Client: My target is an Hpt domain-containing protein from a Planctomycetales bacterium: MNAKVDWDYAREAVGGSPELLQELVEIFFAEYPKLITGIQTSIESANLTDLRRFAHTLKGSLRYFGKTEAGKLSLALEEMGRDAQLEDAHQVFARLQSEVNALIPELTAFAESQTSDHDA

The starting design is a 69-residue minibinder: QSFLKFYGDDDRMLLEAILRLARRLHREGKISEEILELAKEVLRIFKAGNQDEYVEIAQKVLEEIMKVQ

In silico complex, binder last:
């Protein structure tokens, strides 16, 4: 399985603390659905300020996981809001959703490994 | 702790994670002085960034932790 998360980078970002990384991942799980919804609604309403803000925030949240494709797409949406160039925004957003979803299994497996007690 | 070099909006999620860890460790009776000082630094960073919502969150966490010192 080719990792979408750069786990060496992520561990270094939290000072090598798996407990801290687990908290960070849980915050990401709690927040990313509203960021995705915020981007979607901003595109649908042509709200450029909100598009820039939600995309910027999602980009920032993804930085802890390395140079992900989701991060690149978040940047692209932020730039579309800045430049008022929404012609491709729905297509880029669909790819963003796909790439964020591709991160979820790895993040979930990590979070479960931190709470796993099936043998204890 | 090198990860504190990332001060600002892009680090908010990490800073909040530190607060959650500190609160969890406190509730388990395992918080260290190092983690407590890290949580205090998070409050200072949020104050410096004028992030009032997160200042309130950090203050509530520290108030809970400091009751047992």
């Amino acid at each position: 399985m080719n990792a979408k998360v750069d786990w060496d980078y992520a561990r270094e970002a939290v000072g090598g603390s798996p407990e801290l990384l687990q908290e960070l991942v849980e915050i990401f799980f709690a927040e990313y659905p509203k960021l995705i919804t915020g981007i979607q609604t901003s595109i649908e309403s042509a709200n450029l300020t909100d598009l820039r803000r939600f995309a910027h925030t999602l980009k920032g949240s993804l930085r802890y996981f390395g140079k992900t494709e989701a991060g690149k797409l978040s940047l692209a949406l932020e730039e579309m809001g800045r430049d008022a160039q929404l012609e491709d925004a729905h297509q880029v957003f669909a790819r963003l959703q796909s790439e964020v979803n591709a991160l979820i299994p790895e993040l979930t497996a990590f979070a479960e490994s931190q709470t796993s007690d099936h043998d204890a | 702790q090198s990860f504190l070099k990332f001060y600002g909006d892009d680090d908010r999620m990490l800073l909040e994670a530190i607060l959650r860890l500190a609160r969890r460790l406190h509730r388990e009776g395992k918080i260290s002085e190092e983690i407590l000082e890290l949580a205090k630094e998070v409050l200072r960073i949020f104050k410096a960034g004028n992030q009032d919502e997160y200042v309130e969150i950090a203050q509530k966490v520290l108030e809970e932790i400091m009751k047992v010192q």

Where does it sit?

Consultant: Its first helix covers a hydrophobic patch formed by target L20, L24, I27, F28 and Y64. Target E19, E23, E26 and E31 make an acidic rim, while K59 and R63 offer positive charge. All structures and binding changes here are computed predictions, not observations.

Client: Before I order D10A with R20K, does it hurt binding?

Consultant: No, it's predicted to be essentially neutral. Binder A10 keeps the backbone hydrogen bond to target Y64 and adds contact with G60. Binder K20 retains the salt bridge to target E23 but loses E26. The start remains our template, the best design so far.

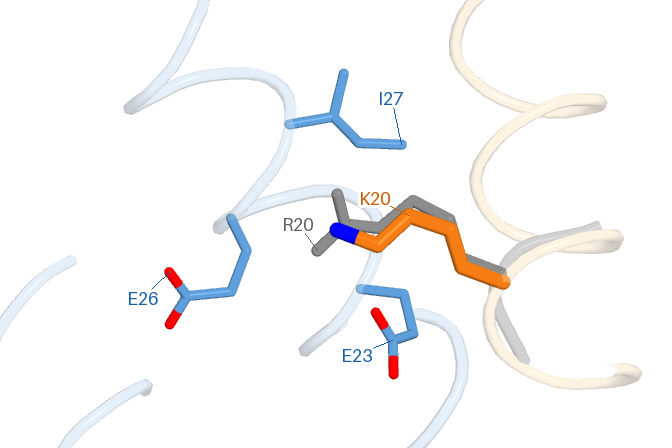
R20K beside target E23, E26 and I27, with the old side chain gray, the new one orange and target residues blue. Each close-up shows one of several predicted models, with close polar atoms joined by dashes; a bond that most other predictions lack is treated as absent in the text.

Client: Does R20A with L21P compromise binding?

Consultant: Yes, severely, in the prediction. Binder A20 loses the bridges to target E23 and E26, and P21 gives up leucine's contacts with target E19 and L20. Proline may also disrupt the first helix.

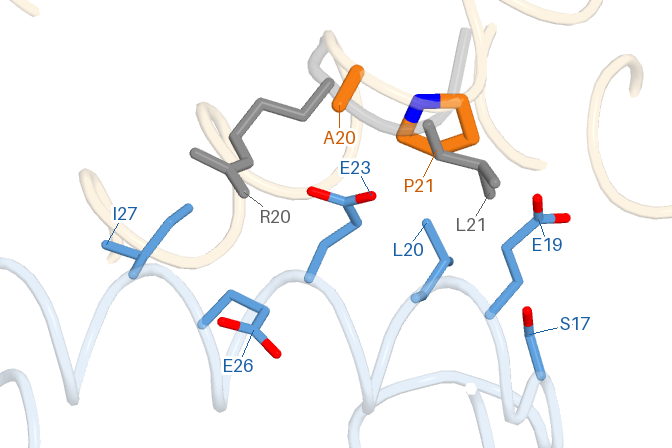
L21P and R20A near target E19, L20, E23, E26 and I27.

Client: Tighter or looser after E16S with I18M?

Consultant: Much looser, as modelled. Binder S16 removes a negative charge near target E31 but only grazes I27, and binder R12 loses its bridge to E31. Binder M18 still meets target L20. Either change could be responsible.

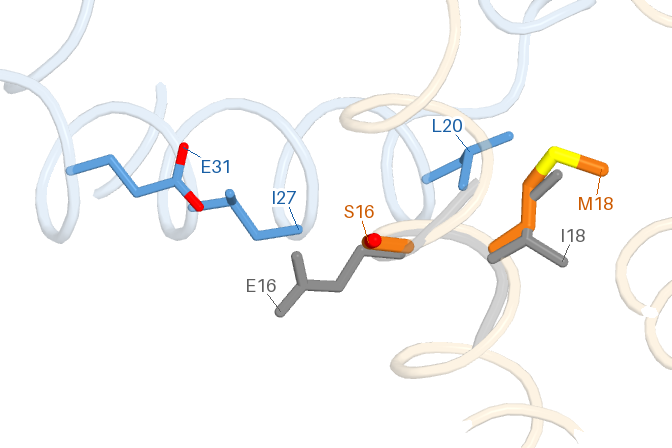
E16S and I18M beside target L20, I27 and E31.

Client: I'm worried F3M with R12H might wreck binding. Should I be?

Consultant: Binding is predicted to worsen, yes. Binder M3 preserves the loop's contacts with target V14, G15 and L20, but H12 loses the bridge to target E31. Histidine, shorter and mostly uncharged, probably suits that acid poorly.

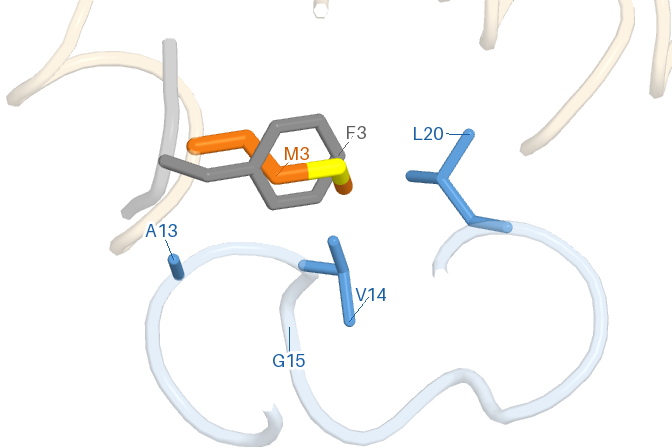
F3M beside target A13, V14, G15 and L20.

Client: Rank Y7R with D10E against the template: which binds more strongly?

Consultant: The variant is predicted to be stronger, so it becomes the template. In the loop before the first helix, the longer E10 reaches target G60 and forms a salt bridge with R63, keeping its backbone bond to Y64. Binder R7, like the tyrosine, makes no lasting contact here, though it may still contribute.

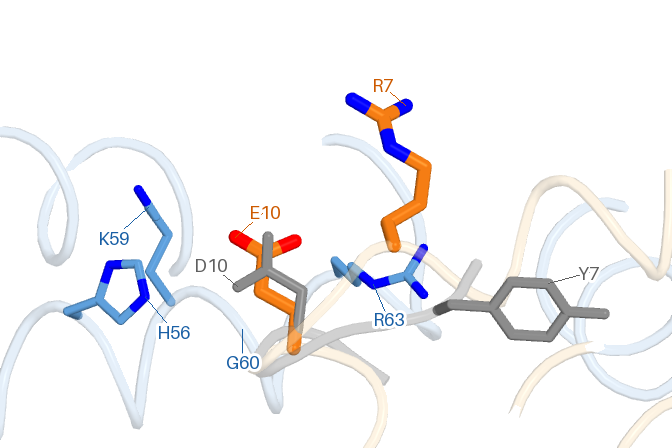
D10E and Y7R with target H56, K59, G60 and R63.

Client: F3N with L4V would impair recognition. True?

Consultant: Not true; predicted recognition improves, and both changes join the template. Binder V4 rests against target V14, a small hydrophobic contact that leucine lacks. Binder F3 is already disengaged in the previous template, and N3 stays so.

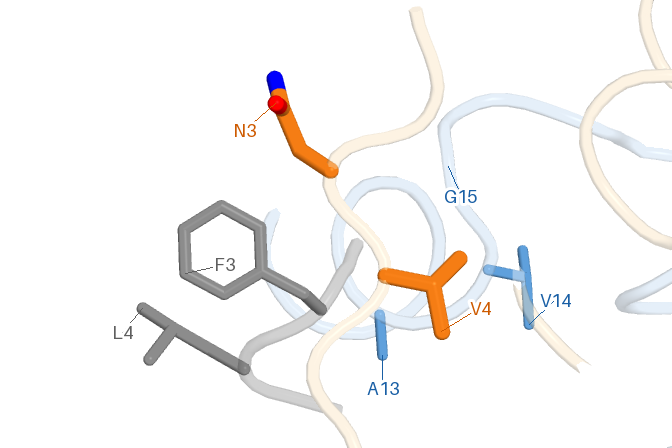
L4V and F3N near target A13, V14 and G15, with the old binder overlaid on the new pose.

Client: Before D11L with L14M goes on the order sheet, does it hurt?

Consultant: Yes, computed binding suffers badly. The template's D11, at the start of the first helix, pairs with target R63, whereas L11 merely brushes Y64. Binder M14 adds target L24, but binder V4 and R7 lose their respective template contacts with target V14 and R63.

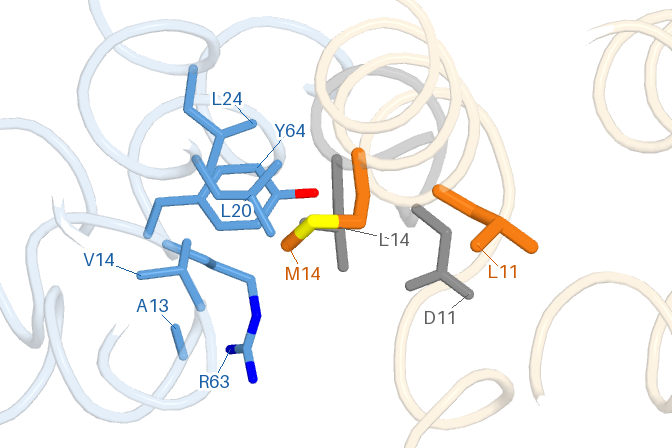
L14M and D11L with target V14, L20, L24, R63 and Y64.

Client: Does R12E with R20I compromise binding relative to the template?

Consultant: Yes, it's expected to. These helix positions lose their bridges to target E31, E23 and E26. The binder sits differently, with I20 against target L24, I27 and Y64. Less positive charge probably suits the acidic rim poorly.

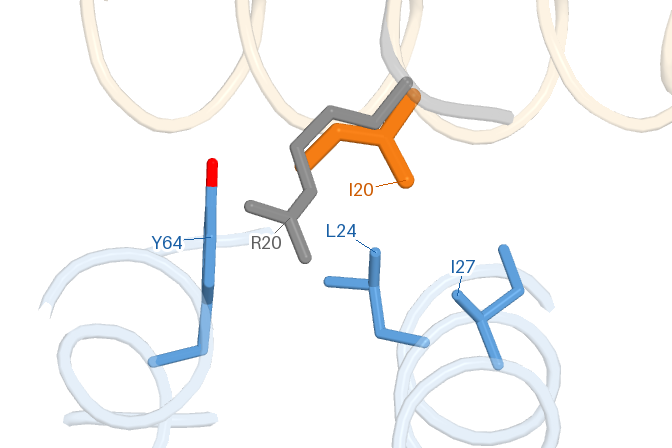
R20I near target L24, I27 and Y64, with the old binder overlaid on the new pose.

Client: Tighter or looser with E16Q and G49A?

Consultant: Far looser, by prediction. Binder Q16 sheds the like charge near target E31 and only skims that residue and I27. Binder loop position 49 stays off the target. The contacts don't explain the drop; perhaps the fold depends on that glutamate or glycine.

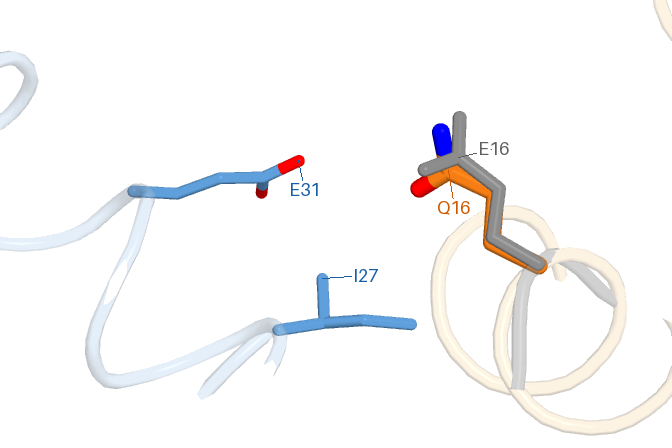
E16Q beside target I27 and E31.

Client: Should I worry about I18V with K30R?

Consultant: No, modelled binding is about the same, so the template stays. The smaller V18 still reaches target L20. Binder loop residue R30 gains a bridge to target E19, without evident net benefit.

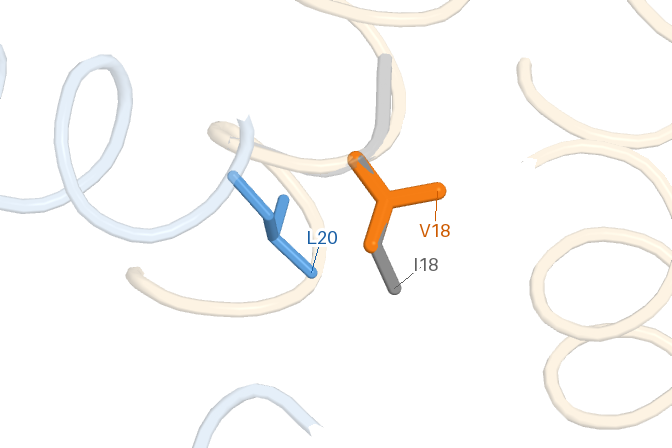
I18V beside target L20.

Client: Which binds more strongly, L62A with Q69S or the template?

Consultant: Neither; they're predicted to be equivalent, and the template stands. A62, in the third helix, loses a faint contact with target L20, and terminal S69 largely releases target S17 and E19. New contacts from binder V4 and K5 may compensate. Binder D11 also loses its bridge to target R63, suggesting that bridge is dispensable.

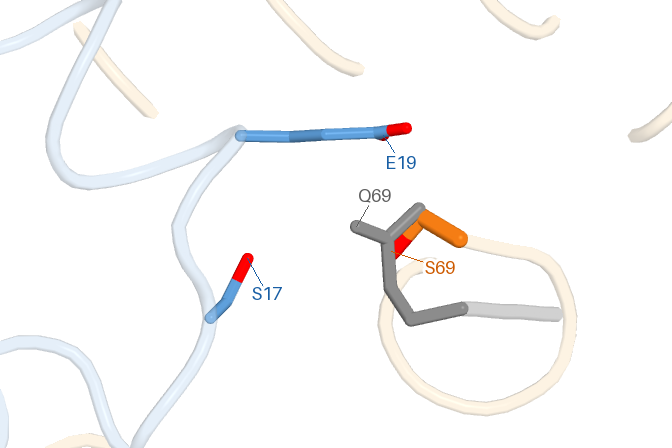
Q69S beside target S17 and E19.

Client: E10T with Q69N would impair recognition. True?

Consultant: Not true; computed recognition holds steady, leaving the template unchanged. Binder T10 trades the template's bridges with target K59 and R63 for a hydrogen bond to R63 and contact with H56, keeping the backbone bond to Y64. Binder N69 hydrogen-bonds to target E19 as well as S17.

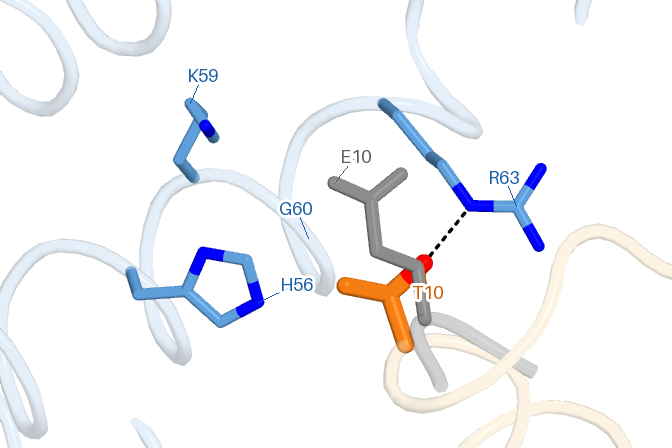
E10T beside target H56, K59, G60 and R63.

Client: Before I order E10L with R12H, does it hurt?

Consultant: Yes, predicted binding suffers. Binder L10 loses hold of target K59, G60, R63 and Y64, and H12 loses target E31. Both designs containing R12H fare worse, so leucine can't take the blame with certainty.

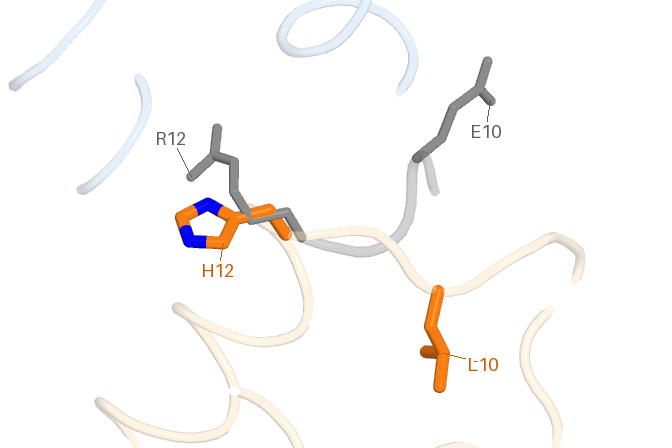
E10L and R12H, with the old binder overlaid on the new pose and no target residue near enough to draw.

Client: Does D11Y with M66F compromise binding?

Consultant: Yes, according to the prediction. Binder Y11 swaps the bridge to target R63 for a glancing contact with Y64, while F66, in the third helix, still meets target G15 and S17. As with D11L, binder R7 leaves target R63, so bulk at position 11 may disturb the preceding loop.

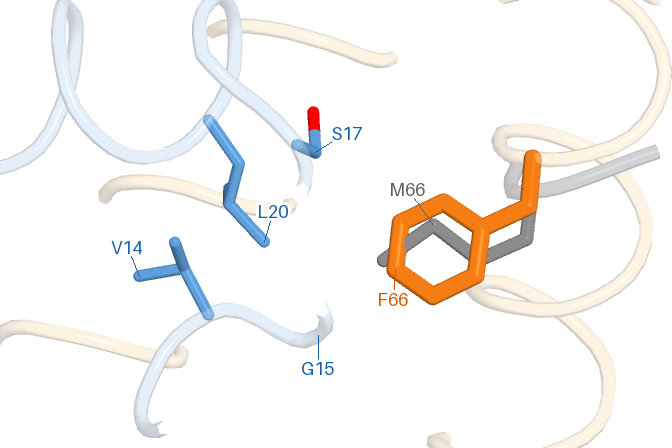
M66F beside target V14, G15, S17 and L20.

Client: Tighter or looser after V4P with A17L?

Consultant: Much looser is the prediction. Binder A17 nestles against target E23 and L24; leucine meets L20, E23 and I27 instead, and binder L14 loses target Y64. Binder P4 keeps target V14 and adds L20. I suspect the larger residue at 17 unseats the helix.

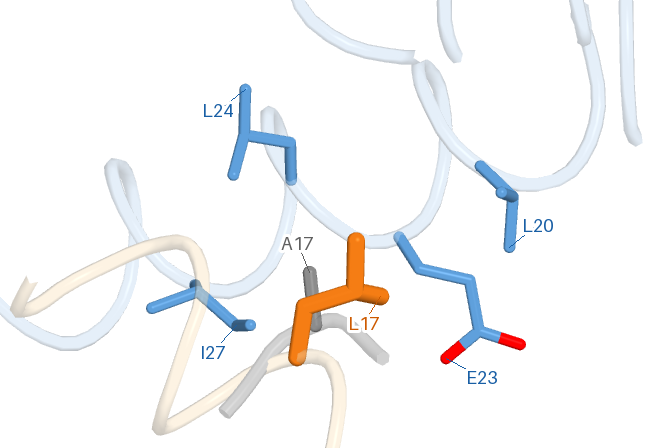
A17L among target L20, E23, L24 and I27.

Client: I'm worried about D9P with E10D. Should I be?

Consultant: No, expected binding is about level. Binder P9 loses a hydrogen bond to target H56. Binder D10 loses the bridges to target K59 and R63 but still touches G60 and R63 and keeps the backbone bond to Y64. That argues against crediting the earlier gain to E10's charge pairing alone.

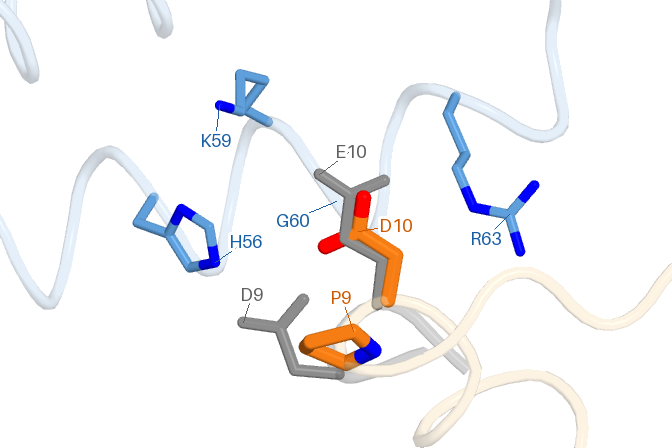
E10D and D9P beside target H56, K59, G60 and R63.

Client: Which design comes out best overall?

Consultant: The template carrying F3N, L4V, Y7R and D10E, with a confidently modelled interface and better predicted binding than the start: QSNVKFRGDEDRMLLEAILRLARRLHREGKISEEILELAKEVLRIFKAGNQDEYVEIAQKVLEEIMKVQ

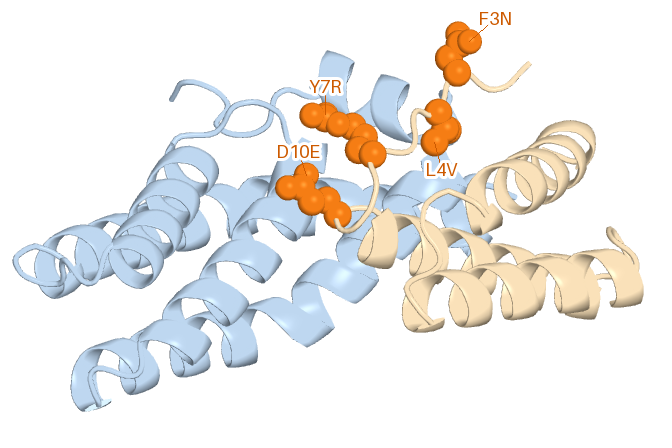
The whole final complex, with the target pale blue, the binder pale orange and side chains that differ from the start as orange spheres.

Client: What does this target want from a binder?

Consultant: Changes come in pairs, so individual preferences are inferences. The predictions favor a helix presenting hydrophobic M13, L14, I18 and L21 to the central patch, with a small residue at 17; valine seems acceptable at 18. They favor positive side chains at binder 12, 20 and 24 along the acidic rim, with lysine tolerated at 20.

In the binder's loop, they favor valine at 4 against target V14, and a residue at 10 that preserves the backbone bond to target Y64. Keep binder R7, D11, E16 and G49, and avoid bulk at 11 or 17, proline at 21, and loss of positive charge at 12 or 20.